Student: The target is a C2 domain-containing protein from Pentapetalae: MNPLSLSSSSSRLLEVTVISGENLLDNRKQPVKKNAFVNIKSESYSCNLQTTKMDKEGGGFPKWNEKLIVDLPMHARHLTVEVQCKSSSGIKTIGIAKVPTSDFIGGILPEDYLHFLSYRLRNEKGEKNGIIIFLLGLRMRRPSLKVRPAVLRLIRSSGRPHR

The starting minibinder is: MSKEKKEYFKAILDDFLEKVKRMSEDSIMAGIALFENITKEDVEEVKEEYEKKGIILKPFEDPEDGNTVAIFPPKNQ

Predicted structure:
């Protein structure tokens, strides 16, 4: 088999709108003070790290509302969503969600849609630490994805998407 | 709504139900918003069948996005 034929399989371009985090604690179990940000990565040949700006105001409830374009190789099994914060002592990992790609792709994909997803974050000890909330869609199926006010209103009106 | 549109919409709902069954243990909420001009009347045609299965269907008209429907999973905790 010619390895070059694999490069023609293409990857998926995901538009990920990182909405917010909730109940984020630092390593002393105190609310995160400031400068939370999100890394989104895929462990693949075309590994892409996409990073939000830091939220300077929200502490343990950061809000980004920031769109990232993530290149997801066809064979990727997970999308990794990592929340970190920056302080004078350096960058600390707050939590990680490993999102199986099967949670948002496969089967019948509508023509014009957005997933809204929230996941439990887990710290480096595997302990639950807050929730990450984001929107996800396939860029190739839509010329431009934008934060849809209707979706945000539904999230707010139905209460927090957590358990 | 037309027979073809109804079959398409039901296929999306059935696929969503199957996907929810296999979701990560850390998934807290997983929903889909469809922007394919699915009206409140369209939703009513399938609502009884799918609400019995636990799907929450929230149709709404948005000034920017038109007729949309939000689809939420069964509350099975």
């Amino acid at each position: 088999m010619n390895p070059l034929s694999l490069s023609s399989s293409s990857s998926r371009l995901l538009e990920v709108t990182v909405i917010s985090g909730e109940n984020l604690l630092d390593n002393r179990k105190q609310p995160v003070k400031k400068n939370a940000f999100v890394n989104i990565k895929s462990e693949s040949y075309s590994c892409n790290l996409q990073t939000t700006k830091m939220d300077k105001e929200g502490g343990g409830f950061p809000k980004w509302n920031e769109k990232l374009i993530v290149d997801l190789p066809m064979h990727a099994r997970h999308l990794t969503v990592e929340v970190q914060c920056k302080s004078s002592s350096g960058i600390k990992t707050i939590g990680i969600a490993k999102v199986p790609t099967s949670d948002f792709i496969g089967g019948i994909l509508p023509e014009d849609y957005l997933h809204f997803l929230s996941y439990r974050l887990r710290n480096e000890k595997g302990e639950k630490n807050g929730i990450i909330i984001f929107l996800l869609g396939l860029r190739m199926r839509r010329p431009s994805l934008k934060v849809r006010p209707a979706v945000l209103r539904l999230i707010r009106s139905s209460g927090r998407p957590h358990r | 709504m037309s027979k073809e549109k109804k079959e398409y919409f039901k296929a999306i709902l059935d696929d969503f139900l199957e996907k929810v069954k296999r979701m990560s243990e850390d998934s807290i909420m997983a929903g889909i918003a469809l922007f394919e001009n699915i009206t409140k009347e369209d939703v009513e045609e399938v609502k009884e069948e799918y609400e019995k299965k636990g799907i929450i269907l929230k149709p709404f008209e948005d000034p920017e996005d038109g007729n949309t429907v939000a689809i939420f999973p069964p509350k099975n905790q």

Tutor: All structures and binding outcomes here are predicted, not measured.

Student: Is the binder mutant G31Q/D62Y affinity-enhancing, affinity-reducing or neutral?

Tutor: Affinity-reducing, as predicted. Binder Gln31 keeps glycine's backbone hydrogen bond to target Phe116 and packs against that ring, while binder Phe72 loses it, suggesting crowding. Binder Tyr62 reaches target Val151.

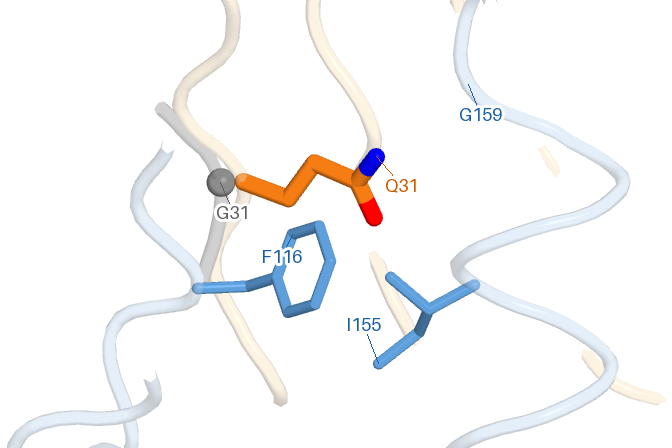
G31Q near target Phe116 and Ile155, with old side chains gray, new ones orange and target residues blue. Only one of the repeated predictions is pictured each time, with dashes for its possible hydrogen bonds; the text goes by what most predictions agree on, which may be fewer bonds.

Student: Is I12L/S24F a gain-of-affinity change?

Tutor: No, predicted affinity falls sharply. The binder's helical Ile12 touches target Ile108 and Pro110, and its loop Ser24 hydrogen-bonds through the backbone to target Asp103. The mutant cannot be placed reliably, so the cause is unclear.

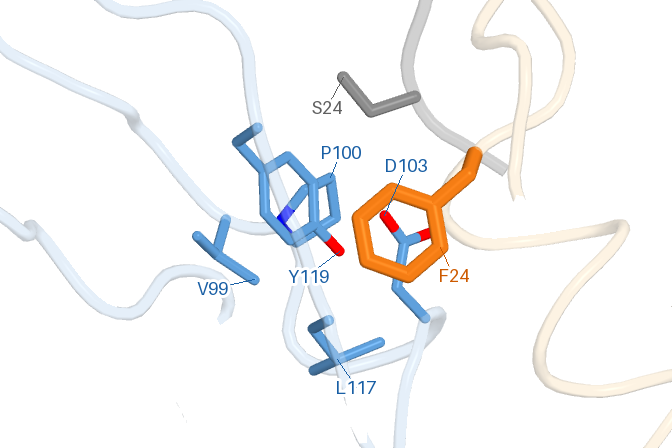
S24F laid onto the earlier pose, near target Pro100 and Asp103.

Student: Does I28K/D62S make the binder stick better?

Tutor: No, modelled binding stays roughly level. In the binder's first strand, Lys28 preserves isoleucine's backbone bond to target Ser118, perhaps enough to tolerate the like charge of target Arg120. Binder position 62 has little contact to lose.

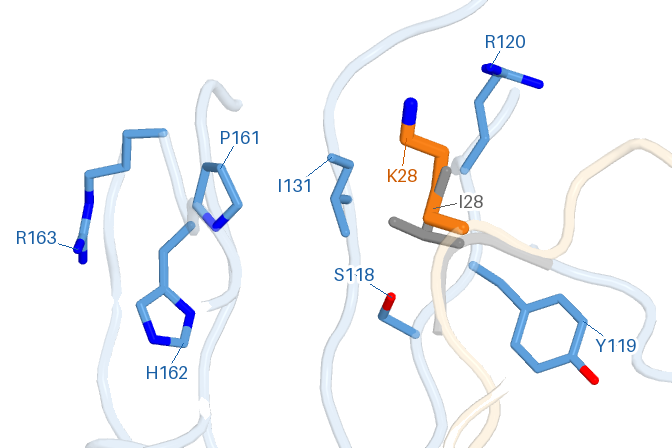
I28K near target Ser118, Tyr119 and Arg120.

Student: Is A33V/D62E harmful or helpful?

Tutor: Neither, by prediction. Binder Val33, a good strand former, retains alanine's backbone bond to target Leu114, and binder Glu62 only grazes target Arg148.

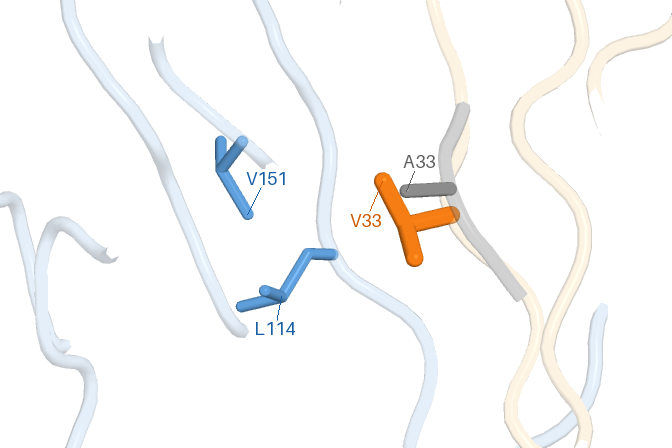
A33V near target Leu114 and Val151.

Student: True or false: I12W/G31M strengthens binding.

Tutor: False; computed binding is much weaker. Binder Trp12 still covers target Ile108 and Pro110, but binder positions 31 and 35 lose their backbone bonds to target Phe116 and Asp112. Added bulk may pry the paired strands apart.

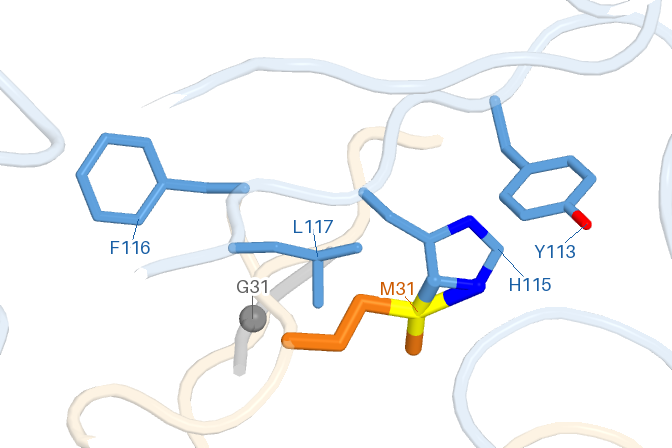
G31M near target His115 and Phe116.

Student: Would I32W/A33G bind any differently from the parent sequence?

Tutor: Yes, far more weakly in the prediction. Binder Trp32 still meets target Tyr113 and His115, and binder Gly33 stays paired with target Leu114, but the binder's Ile12 and Leu34 leave target Pro110. Tryptophan's size or glycine's flexibility could be responsible.

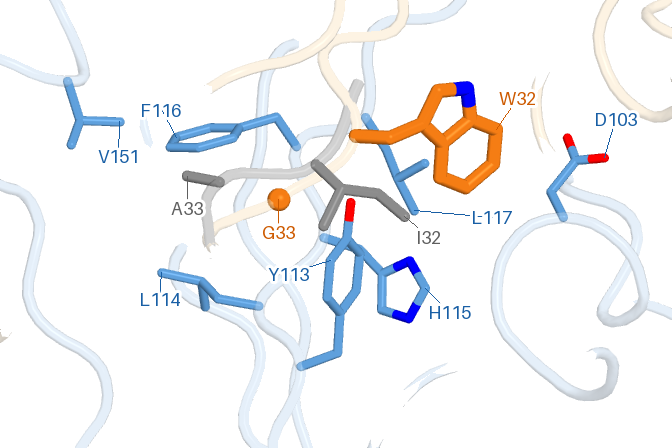
I32W/A33G near target Tyr113, Leu114 and His115.

Student: How would you classify I28P/E64R?

Tutor: Strongly affinity-reducing, as modelled. Proline has no amide hydrogen, which probably explains why binder position 28 loses its backbone bond to target Ser118. The binder shifts, and its Arg64 merely brushes the target.

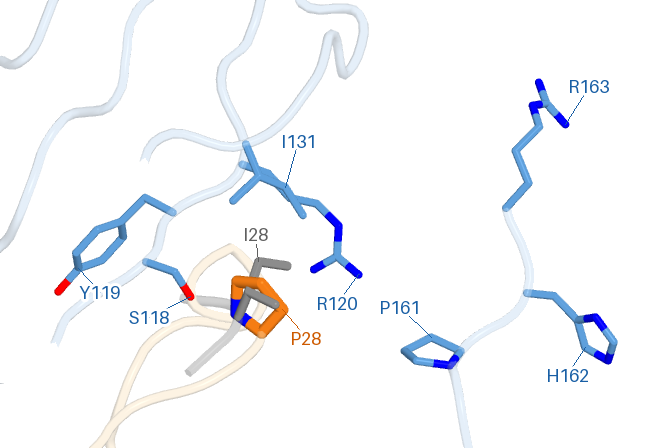
I28P near target Ser118, Tyr119 and Arg120.

Student: Does D26G/F35L gain affinity?

Tutor: No, expected affinity drops steeply. Binder Gly26 gives up aspartate's salt bridge to target Arg122 and backbone bond to Arg120. Binder Leu35 loses phenylalanine's hold on target Asp112, Tyr113, Leu114 and Arg148. Both ends of the strand pairing come loose.

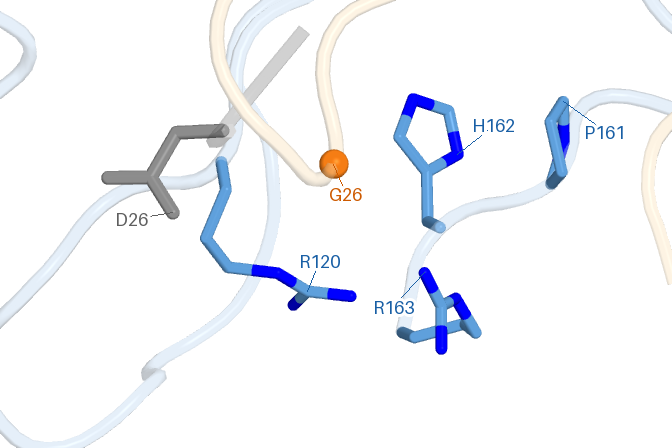
D26G near target Arg120 and Pro161, with the old binder laid onto the new pose.

Student: Does S27H/F72L improve binding?

Tutor: No, predicted binding is much worse. Binder His27 rests on target Tyr119 as serine does. In the binder's third strand, Leu72 loses phenylalanine's contact with target Phe116. That missing aromatic packing may matter, though neither mutation is tested alone.

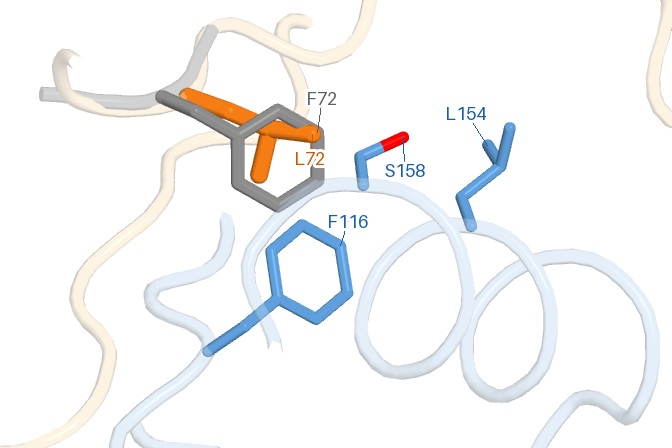
F72L near target Phe116, Leu154 and Ser158.

Student: Does D26E/E64Q help or harm?

Tutor: Neither, the predictions suggest. Binder Glu26 keeps the negative charge and backbone bond, forming salt bridges with target Arg120 and Arg122. Binder Gln64 hydrogen-bonds to target Arg148, but lost contacts with target Pro110 and Asp112 may offset these gains.

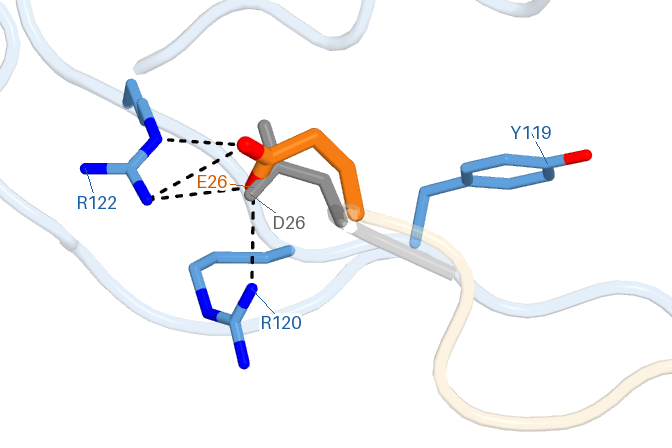
D26E near target Arg120 and Arg122.

Student: True or false: G31A/E36K tightens binding.

Tutor: False; modelled binding weakens. Binder Lys36 trades glutamate's bonds to the target backbone for a salt bridge with target Asp112. Binder Ala31 stays paired with target Phe116, but binder Phe72 again loses that ring. Every mutant enlarging binder Gly31 so far fares worse, hinting at limited room, though each carries a second mutation.

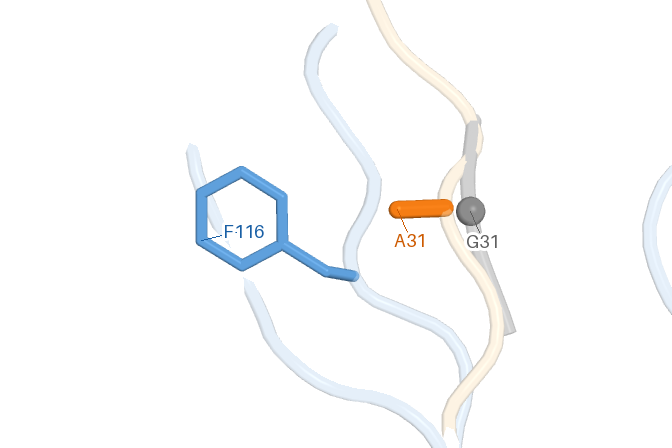
G31A near target Phe116, with the old binder laid onto the new pose.

Student: Would Y8R/F35M bind differently from the parent sequence?

Tutor: No, essentially no differently by prediction. Binder position 8 only skims the target either way. Binder Met35 keeps just the packing on target Leu114, so an aromatic ring there seems dispensable.

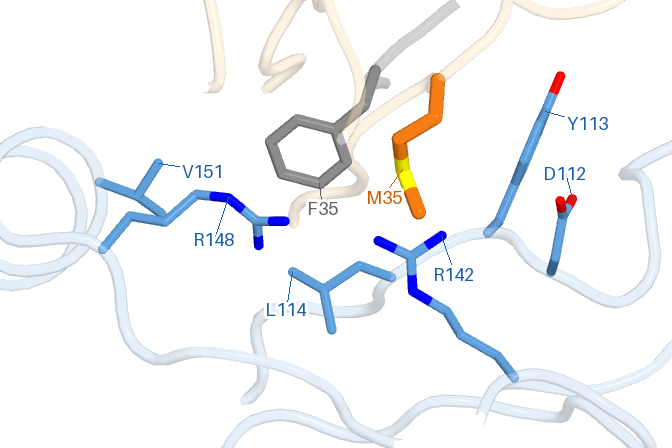
F35M near target Asp112, Tyr113 and Leu114.

Student: Where do you place I32T/L34Q?

Tutor: As strongly affinity-reducing in the predictions. Binder Thr32 abandons target Tyr113 and His115, while binder Gln34 moves from target Pro110 to Leu114 and Arg148 as the pose shifts. Polar side chains probably suit those ring surfaces less than the hydrophobic originals.

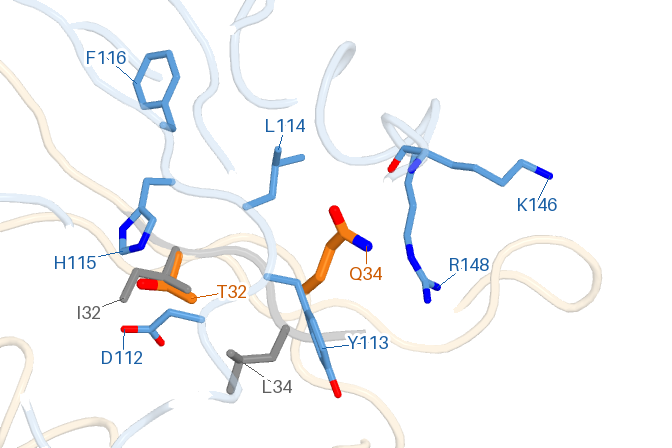
I32T/L34Q near target Tyr113, Leu114, His115 and Arg148.

Student: Is L34N/F35L a gain in affinity?

Tutor: No, computed affinity falls a long way. Binder Asn34 leaves target Pro110, and binder Leu35 takes its place, losing the backbone bond to target Asp112. Again, a small polar residue at binder position 34 accompanies a displaced pose.

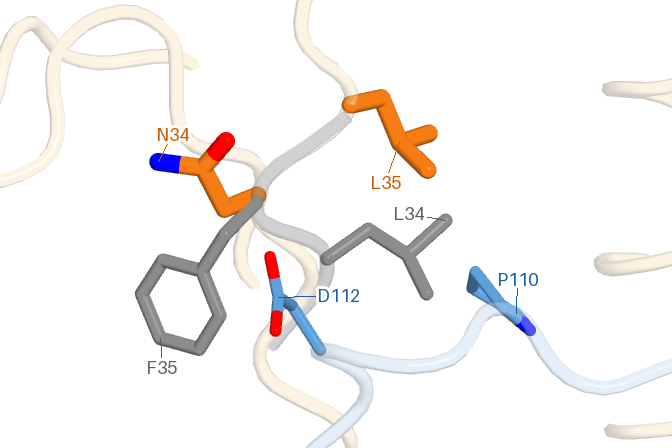
L34N/F35L near target Pro110 and Asp112, with the old binder laid onto the new pose.

Student: Does D26Y/I28W make it stick better?

Tutor: No, predicted binding worsens. Binder Tyr26 swaps the salt bridge to target Arg122 for a hydrogen bond to Lys128. Binder Trp28 reaches target Phe116 and Ile155, and the strand slides, unpairing binder Met29 from target Ser118. The new packing apparently fails to repay the losses.

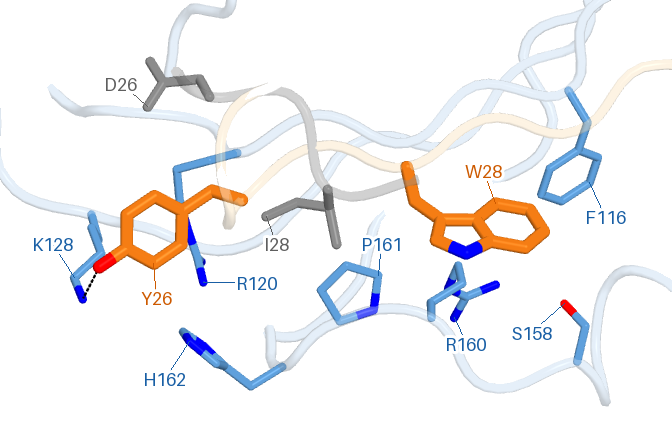
D26Y/I28W near target Phe116, Arg120 and Lys128.

Student: Is I28Y/L34Y harmful or helpful?

Tutor: Helpful, by prediction, and it becomes the parent sequence. Binder Tyr28 packs on target Phe116 and Pro161. Binder Tyr34 leaves target Pro110 to pair with Asp112, lie against Leu114 and Leu145, and hydrogen-bond to the Lys146 backbone.

The strand pairing slips by one residue: binder positions 30, 32 and 34 now bond to target Phe116, Leu114 and Asp112. The tyrosines may anchor this arrangement at both ends, though their separate effects are unknown.

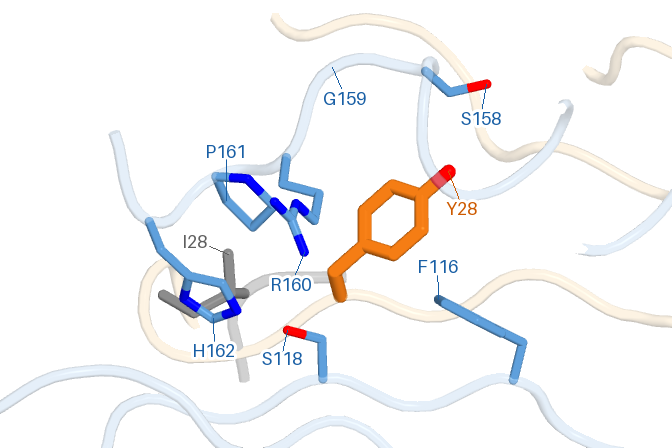
I28Y near target Phe116, Ser118 and Pro161.

Student: True or false: adding E25K/I32E strengthens binding.

Tutor: False; expected binding gets weaker. Binder Ile32 now sits against target Val147, Val151 and Ile155. Glutamate keeps only Val151 of these, and its salt bridge to target Arg148 probably cannot compensate for a charge in a hydrophobic patch. Binder Lys25 makes no lasting contact.

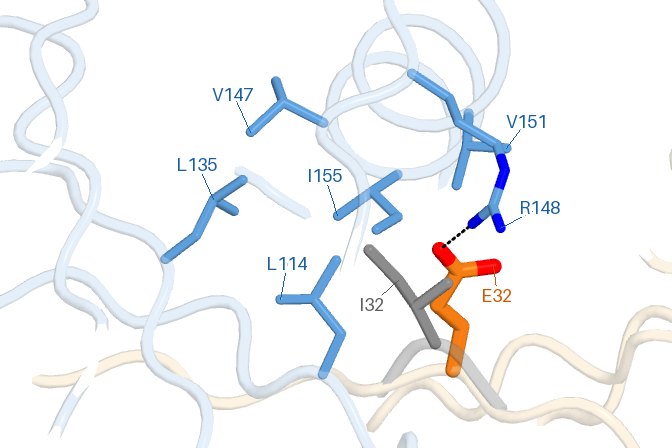
I32E near target Val147, Arg148, Val151 and Ile155.

Student: Would M29I/A30P bind differently from the parent sequence?

Tutor: Yes, more weakly as modelled. Binder Ile29 keeps target Leu117, and binder Pro30 retains a backbone bond to target Phe116. Proline may strain the strand, but these contacts offer no clear explanation.

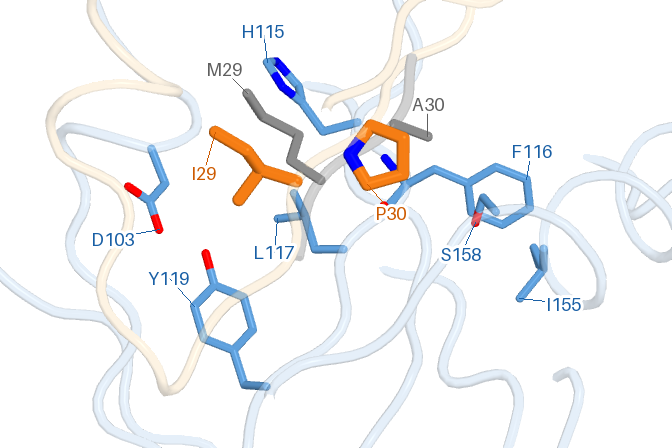
M29I/A30P near target Phe116 and Leu117.

Student: How would you classify A33Y/F72L?

Tutor: Affinity-enhancing in the predictions, so it is carried forward. Binder Ala33 touches only target Tyr113, whereas tyrosine also covers Pro110 and His115, hydrogen-bonding to the latter. Binder Leu72 keeps target Leu154 and Ile155. F72L also appears in the earlier mutant with S27H, but here position 72 already faces the target helix rather than Phe116, where leucine may suffice.

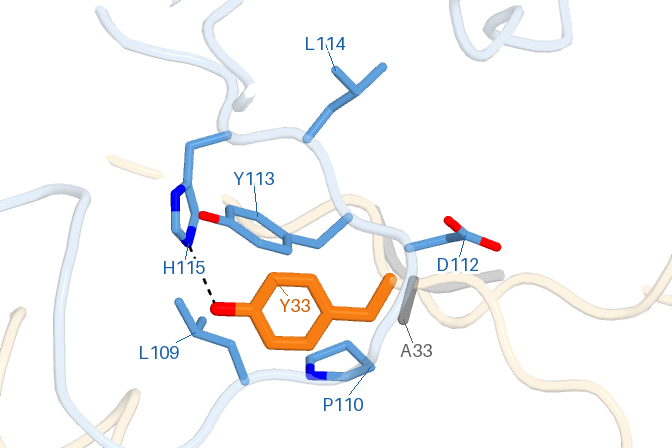
A33Y near target Pro110, Tyr113 and His115.

Student: Which design is best overall?

Tutor: I28Y/A33Y/L34Y/F72L, predicted to bind far better than the start, with a confidently modelled interface. Its sequence is: MSKEKKEYFKAILDDFLEKVKRMSEDSYMAGIYYFENITKEDVEEVKEEYEKKGIILKPFEDPEDGNTVAILPPKNQ

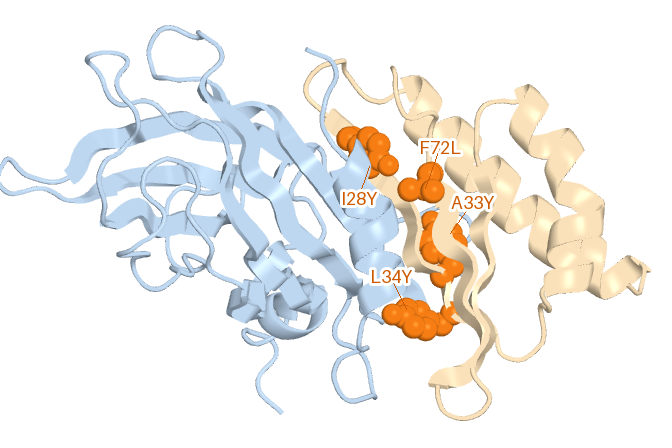
The final complex, with the target pale blue, the binder pale orange and the changed side chains as orange spheres.

Student: What does this target want from a binder?

Tutor: The predictions favor a strand whose positions 26, 28, 30, 32 and 34 pair with the target backbone from Arg120 to Asp112. They favor an acid at binder position 26 beside target Arg122, and tyrosines at 28, 33 and 34 to cover target Phe116, His115 and Leu114 respectively. Hydrophobic side chains suit binder positions 32, 60 and 72 against the target's Val151, Leu154 and Ile155, and position 12 against its Ile108 and Pro110.

They disfavor proline in the pairing strand, polar or charged residues at binder position 32, small polar ones at 34 and, at least in the starting pose, anything larger than glycine at 31. Since all mutations come in pairs, these individual preferences remain inferences.